# Mutations in a nanobody designed against XoxI

Target, bacterial XoxI: MASTSVSRLVPASPERVWKLIGGFGSLPDWLPYICESTLLEGGRVRQLKNPDGDVIIERLVDFDDTERRYSYAIAQAPFPVVDYISTLRVHSITGRDDTAEVQWSGRFVPDGATDEEVVTLFTDIYRDGLDSLHKALG

Starting nanobody, numbered sequentially along the chain: QVQLVESGGGLVQPGGSLRLSCVDSRSDFFAYYMNWYRQAPGKERELVAALNILIGSDYADSVKGRFTISRDNAKNTVYLQMRDLKPEDTAVYYCNLQIGSDPDSGPWGQGTQVTVSS

This is the structural model for those sequences.
């Protein structure tokens, strides 16, 4: 079992951030390499496509609108892991209502790669994604 | 301990086509970026095409529309399809896996020679 977590401050209120990223189908709105997100199974599954037409399929595991977080698992993706669970969460900052902290984290079992390789992979994915979010909000 | 093996190079006339292959010795074949570079004699190594596990493909301006990078997961192989080859495409072509954000962090293949001559 390995894990990683990345956080980034963004120049928007927690409510504004959650309005952008809190929908399970909303990745195309803030990740430019996700061209399409199709909701399936009543909204519990998202099928994601990139510009080349490559497909990733993910399943919603937990959703909490009050805490501004959701968790998801992989149904189909080219990553060297099993038992993948990831969480996207928006934190408020005490004394700052125009700023939020966004946390993207994952737990997984490396499969066919070392712990360090998989931790590096998802750390880079989460960091690059949160950098894109920052640009979308700034 | 990833070992990369390129193949598919050769001598071809201008306007011709070649398909390069890069085979990963590990059966779980992954990387954040899979890259093709080339190096002509007396020149610096240059990035030709990149395939990111999430973002997809990107190309150097000099090869856009002529070269296509692709992946076959069943064969653990990355391809570079080169069309409309020109003498300036003559080089040794290398594949490279980039695990992290540092392009020099991953293993390199030995290279395959592409020669385009009239």
């Amino acid at each position: 079992m390995a894990s990683t977590s990345v956080s980034r401050l963004v120049p928007a209120s927690p409510e504004r951030v959650w309005k952008l990223i809190g929908g399970f189908g909303s990745l195309p709105d803030w990740l430019p390499y996700i061209c399409e997100s199709t909701l399936l199974e009543g909204g519990r599954v998202r099928q994601l496509k990139n510009p080349d037409g490559d497909v990733i399929i993910e399943r919603l595991v937990d959703f909490d609108d009050t805490e501004r977080r959701y968790s998801y698992a992989i149904a189909q993706a080219p990553f060297p892991v099993v038992d993948y669970i990831s969480t996207l969460r928006v934190h408020s900052i005490t004394g700052r209502d125009d700023t939020a902290e966004v946390q993207w984290s994952g737990r997984f079992v490396p499969d066919g790669a070392t712990d360090e390789e998989v931790v590096t992979l998802f750390t880079d994915i989460y960091r690059d994604g949160l950098d894109s979010l920052h640009k979308a909000l700034g | 301990q990833v070992q990369l093996v390129e193949s598919g190079g050769g001598l071809v006339q201008p306007g011709g086509s070649l398909r390069l292959s890069c085979v990963d010795s590990r059966s779980d074949f992954f990387a954040y970026y899979m890259n093709w570079y080339r190096q002509a004699p007396g020149k610096e190594r240059e990035l030709v095409a990149a395939l990111n596990i999430l973002i997809g493909s990107d190309y150097a301006d000099s090869v856009k529309g002529r070269f296509t990078i692709s992946r076959d997961n069943a064969k653990n192989t990355v391809y570079l399809q080169m069309r409309d080859l020109k003498p300036e495409d003559t080089a040794v072509y290398y594949c490279n896996l980039q695990i992290g954000s540092d392009p020099d962090s991953g293993p390199w293949g030995q290279g395959t020679q592409v020669t385009v001559s009239s």

All structures and binding effects described here were computed, and none were measured.

## Ile55→Leu

Binder Ile55, in CDR2, packed against target Tyr33. With Ile55→Leu, predicted binding fell sharply relative to the starting design. No reliable pose emerged, leaving it unclear why so conservative a mutation mattered.

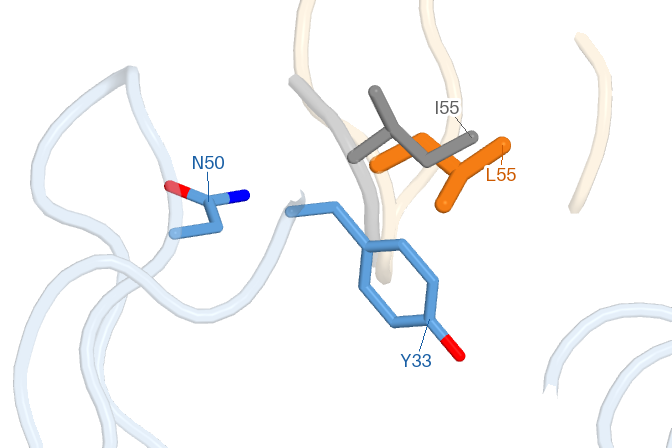
Ile55→Leu near target Tyr33 and Asn50, with the old side chain gray, the new one orange and target residues blue. Only one of the repeated predictions is pictured each time, with dashes for its possible hydrogen bonds; the discussion ignores those that don't recur across predictions.

## Phe30→Met and Ile99→Phe

Binder Phe30 (CDR1) rested on target Pro80 and Ala113, while Ile99 (CDR3) grazed target Glu117, Thr120 and Asp124. For predicted binding, the pair was inconsequential, and it was not kept. Met30 moved to target Pro78, perhaps trading one nonpolar contact for another, and Phe99 remained peripheral.

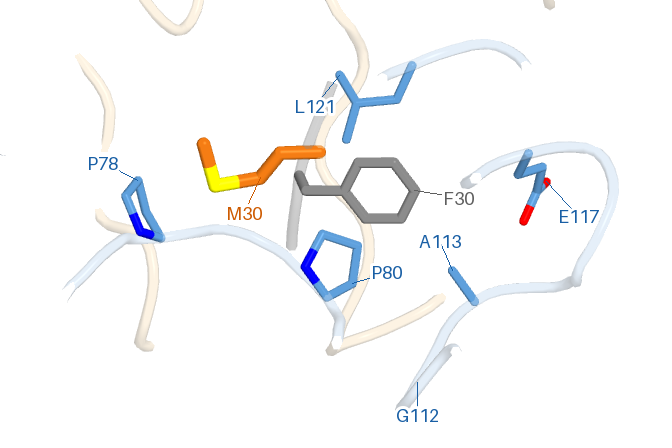
Phe30→Met near target Pro78, Pro80 and Ala113.

## Ile55→Arg and Ser101→Lys

Binder Ile55 lay against target Tyr33, and Ser101 (CDR3) only brushed target Asp124 and Arg127. This variant was predicted to bind more tightly and became the working design. Arg55 retained the Tyr33 contact, while Lys101 packed on Asp124, hydrogen-bonded to it through the backbone and formed a salt bridge with target Asp128. The pose shifted, costing binder Arg26 its salt bridge to target Glu117. Positive charge plausibly suited this acidic surface, although neither mutation was tested alone.

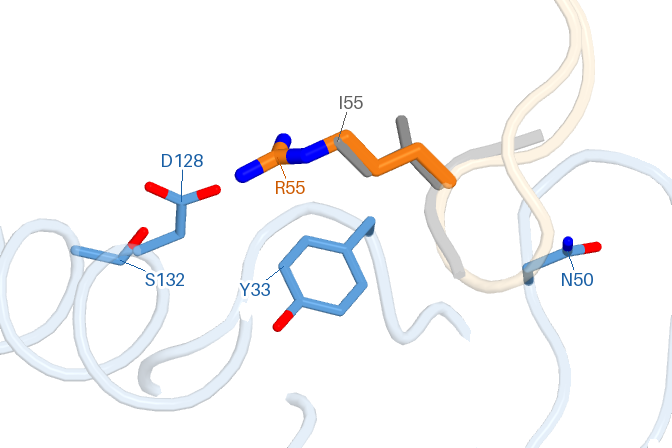
Ile55→Arg near target Tyr33 and Asp128.

## Leu54→Thr and Ile99→Ala

Binder Leu54 (CDR2) packed on target Tyr33, Phe79 and Ile125 and made a backbone hydrogen bond to Asn50; Ile99 touched target Glu117 and Leu121. Predicted binding dropped far below that of the working design, with no dependable pose. Both replacements were smaller, so lost hydrophobic packing was a likely cause.

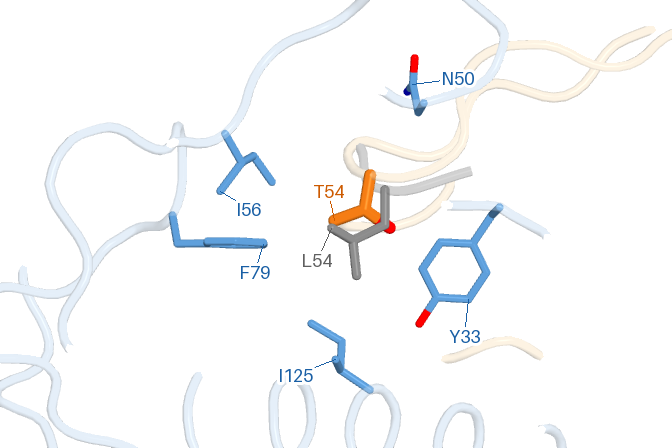
Leu54→Thr, overlaid on the earlier pose, near target Tyr33, Phe79 and Ile125.

## Asp28→Lys

Binder Asp28 (CDR1) had only a glancing contact with target Gly112. For binding to the target, Asp28→Lys was predicted to be beneficial, and it was carried forward. Lys28 packed on target Pro80 and Gly112 and formed a salt bridge with Asp111. Reversing the charge beside this acidic loop probably explained the gain.

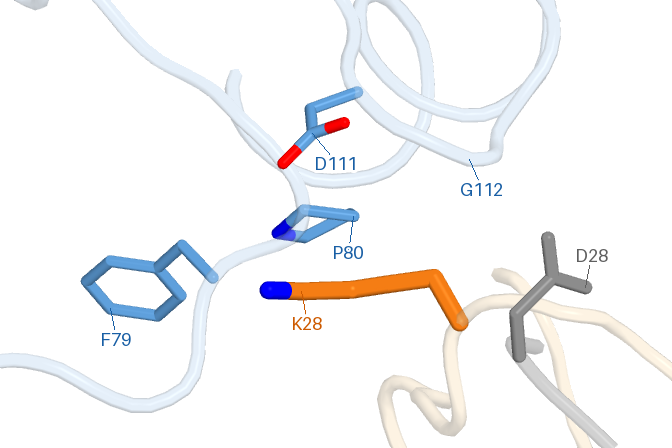
Asp28→Lys near target Pro80, Asp111 and Gly112, with the old binder overlaid on the new pose.

## Ile99→Trp

Binder Ile99 packed against Glu117 on the target helix. The tryptophan variant was predicted to bind more loosely than the working design. Trp99 lay on target Thr120 and Leu121 instead, suggesting that the bulky indole could not occupy the isoleucine's site.

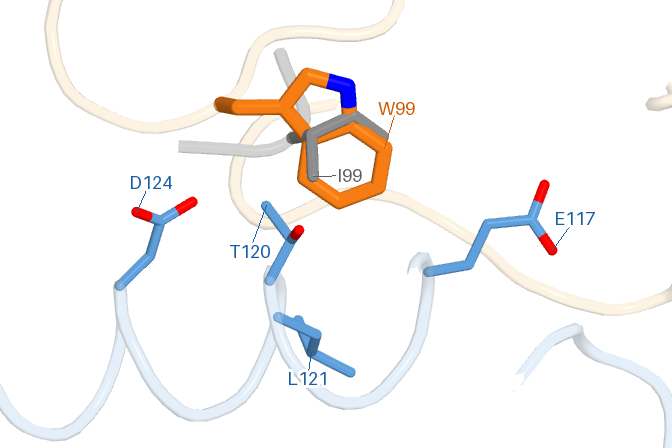
Ile99→Trp near target Glu117, Thr120 and Leu121, with the old binder overlaid on the new pose.

## Lys28→Trp

Binder Lys28 contacted target Pro80 and Gly112 and paired with Asp111. With Lys28→Trp, predicted binding went down. Trp28 touched only Gly112. Binder Arg26 regained its salt bridge to target Glu117 and Tyr32 hydrogen-bonded to target Asp128, but these apparently did not make up for the lysine.

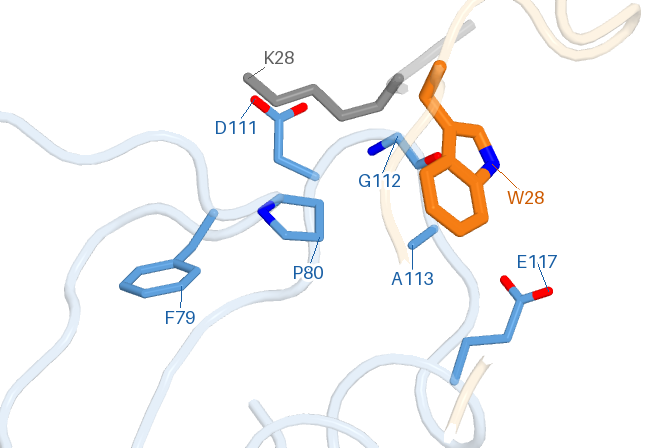
Lys28→Trp near target Pro80, Asp111 and Gly112.

## Phe30→Met and Gly100→Asp

Binder Phe30 covered target Pro80, Ala113 and Glu117, and Gly100 (CDR3) skimmed target Thr120 and Asp124. Together the mutations were predicted to be very harmful. Met30 kept only Pro80, and Asp100 packed on Thr120. Because methionine had been tolerated in an earlier pair, suspicion fell on the new carboxylate beside an acidic helix, though its effect was not isolated.

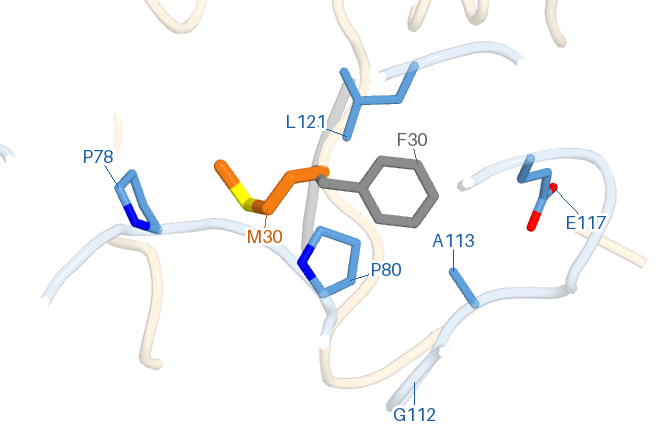
Phe30→Met near target Pro80, Ala113 and Glu117.

## Gly56→Lys

Binder Gly56 (CDR2) made marginal contact with target Asn50, Asp52 and Asp54. The lysine variant was predicted to bind far more loosely, and its pose was uncertain. Despite the nearby acids, this position may have lacked room for a side chain or required a backbone conformation that favors glycine.

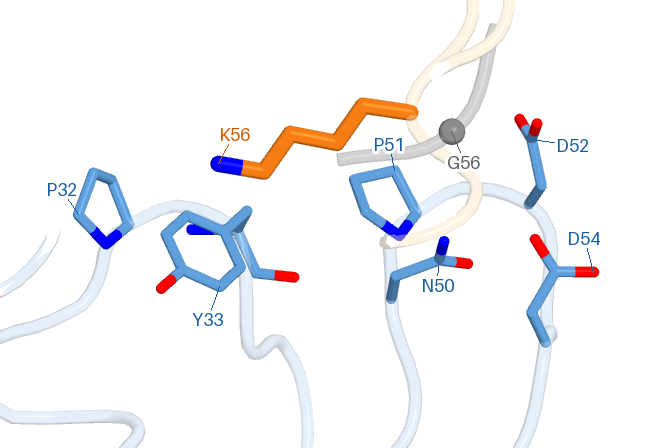
Gly56→Lys, overlaid on the earlier pose, near target Asn50, Asp52 and Asp54.

## Phe29→Ser and Phe30→Trp

In CDR1, binder Phe29 had no persistent target contact, whereas Phe30 lay on target Pro80, Ala113 and Glu117. Predicted binding rose, and both mutations entered the working design. Trp30 kept those contacts, reached target Leu121 and hydrogen-bonded to the Gly112 backbone. The indole's larger face and NH donor offered a plausible explanation. Ser29 stayed off the target, but an indirect contribution could not be excluded.

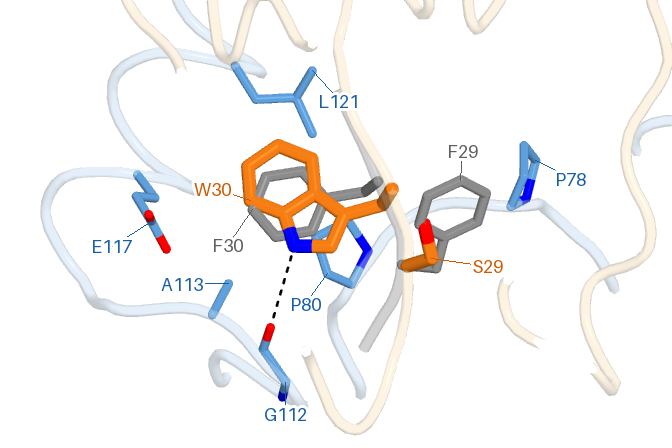
Phe30→Trp and Phe29→Ser, with target Pro80, Gly112, Glu117 and Leu121.

## Trp30→Phe and Lys101→Ser

Binder Trp30 spanned target Pro80 and Leu121 and bonded to Gly112, while Lys101 engaged target Asp124 and Asp128. Restoring both starting residues was predicted to be harmful. Phe30 lost Leu121 and the hydrogen bond; Ser101 hydrogen-bonded to Asp124 but could not replace the Asp128 salt bridge. Either loss could have been responsible.

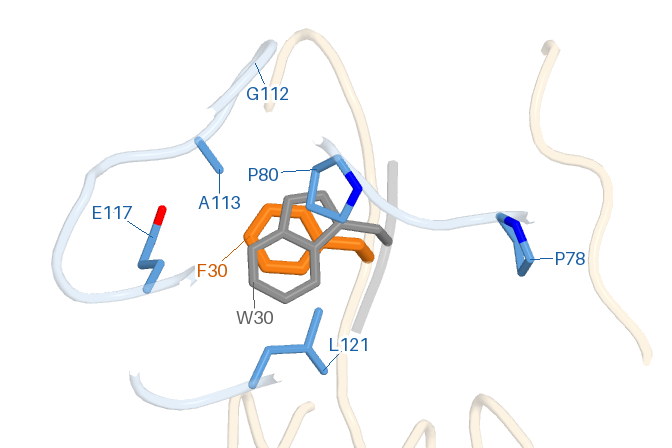
Trp30→Phe near target Pro80, Gly112 and Leu121.

## Gly100→Leu

Binder Gly100 lightly touched target Thr120 and Asp124. The leucine variant was predicted to bind much more weakly than the working design. Leu100 packed on target Thr120 and Leu121, but binder Trp30 lost its hold on target Gly112, Ala113 and Glu117. As with aspartate here, an added side chain may have disturbed the fit against the helix.

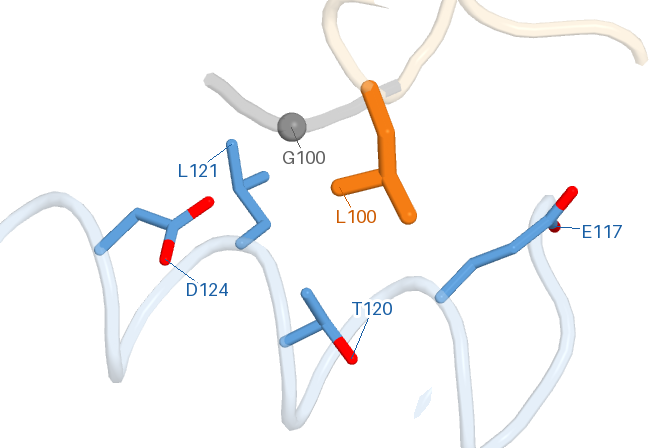
Gly100→Leu near target Thr120, Leu121 and Asp124.

## Tyr32→Leu and Gly56→Leu

Binder Tyr32 (CDR1) packed on target Leu121 and Ile125, and Gly56 bordered target Asn50, Asp52 and Asp54. With both changed to leucine, predicted binding fell steeply and no credible pose was found. Replacing Gly56 may have sufficed, given the lysine result, so the cost of losing the ring remained unknown.

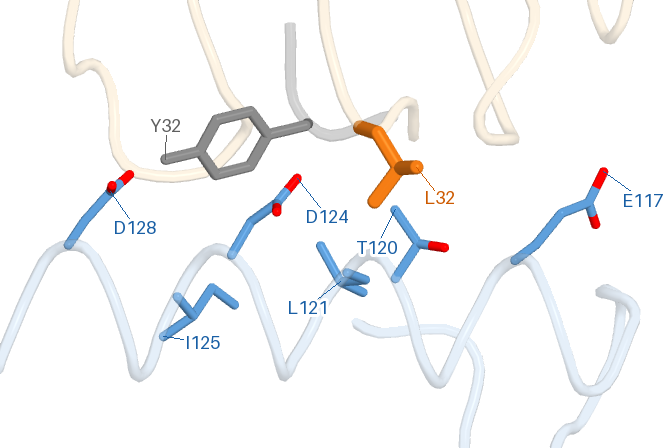
Tyr32→Leu near target Leu121 and Ile125.

## Tyr32→His and Ser57→Asn

Binder Tyr32 sat on target Leu121 and Ile125, while Ser57 (CDR2) hydrogen-bonded to target Asp52 through both backbone and side chain. For predicted binding, this pair was strongly detrimental. His32 contacted Leu121 and Asp124 but not Ile125, and Asn57 lost the side-chain hydrogen bond. Binder Trp30 and Ile53 also left target Leu121. A smaller, more polar ring may have suited this hydrophobic patch poorly, but the two effects could not be separated.

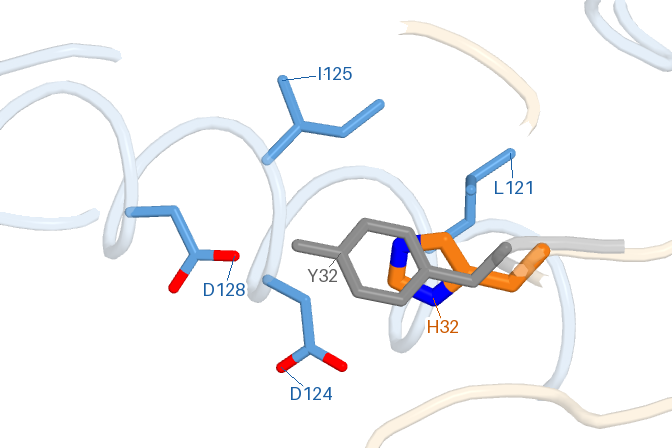
Tyr32→His near target Leu121, Asp124 and Ile125.

## Trp30→Met and Arg55→Trp

Binder Trp30 contacted target Pro80, Gly112, Ala113, Glu117 and Leu121. Arg55 packed on target Tyr33 and, in the working design, formed a salt bridge with Asp128. The variant was predicted to bind far less tightly. Met30 touched only target Pro78 and Pro80, Trp55 lay on target Pro32 and Tyr33, and binder Leu54 lost target Phe79. Nonpolar contacts apparently could not replace the indole's reach and the arginine's charge.

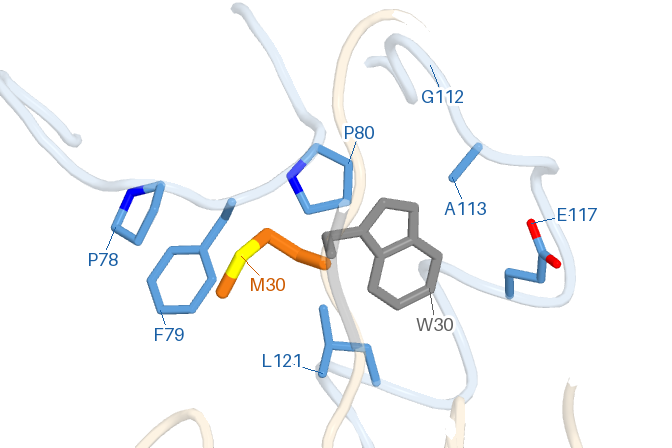
Trp30→Met near target Pro78, Pro80 and Leu121.

## Tyr32→Phe and Ile99→Leu

Binder Tyr32 rested on target Leu121 and Ile125, and Ile99 on target Glu117. Predicted binding was essentially level with the working design, which was retained. Phe32 kept both contacts and added target Asp124, suggesting that the hydroxyl was dispensable. Leu99 only grazed Glu117 and Leu121. Binder Arg55 lost its salt bridge to target Asp128, while Lys101 gained packing there.

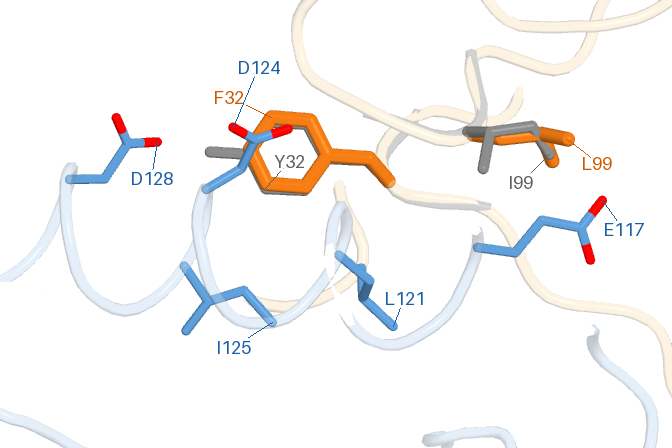
Tyr32→Phe and Ile99→Leu near target Glu117, Leu121 and Ile125.

## Lys28→Asn and Ser57→His

Binder Lys28 touched target Pro80 and paired with Asp111, and Ser57 hydrogen-bonded to target Asp52. The combination was predicted to be highly unfavorable for binding. Asn28 only brushed target Gly112, and binder Trp30 lost its hydrogen bond to that residue. His57 preserved the bonds to Asp52, which pointed to the missing Asp111 salt bridge, although histidine's bulk may also have contributed.

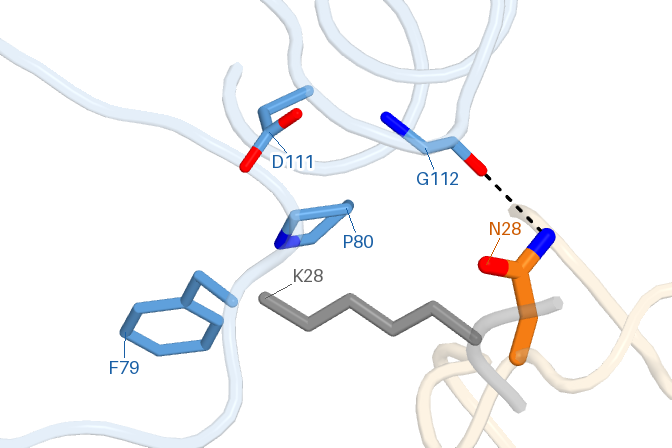
Lys28→Asn near target Pro80, Asp111 and Gly112.

## Final design and target preferences

The best design carried Asp28→Lys, Phe29→Ser, Phe30→Trp, Ile55→Arg and Ser101→Lys. It was predicted to bind far better than the starting nanobody, with a confidently modelled interface.

Final sequence: QVQLVESGGGLVQPGGSLRLSCVDSRSKSWAYYMNWYRQAPGKERELVAALNILRGSDYADSVKGRFTISRDNAKNTVYLQMRDLKPEDTAVYYCNLQIGKDPDSGPWGQGTQVTVSS

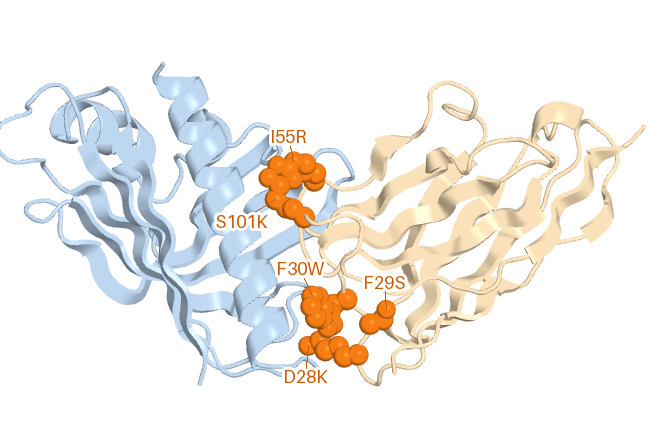
The final complex, with the target pale blue, the binder pale orange and mutated side chains as orange spheres.

The predictions favored a hydrophobic core flanked by positive charges. In the core, binder Trp30 bridged target Pro80 and Leu121 and bonded to the Gly112 backbone, Tyr or Phe at 32 covered target Leu121 and Ile125, and Ile53 and Leu54 packed around target Phe79. At the edges, binder Lys28 paired with target Asp111, Arg55 and Lys101 with target Asp128, and Ser57 hydrogen-bonded to target Asp52. Of the charges, Lys28 had the clearest support, having been tested alone.

The predictions argued against replacing binder Gly56 or Gly100, removing the positive charge at 28, or placing leucine at 55 or tryptophan at 99. Smaller side chains at 30 and 54, nonaromatic or more polar ones at 32, and larger ones at 57 also looked unfavorable in this design, though that evidence came from paired mutations.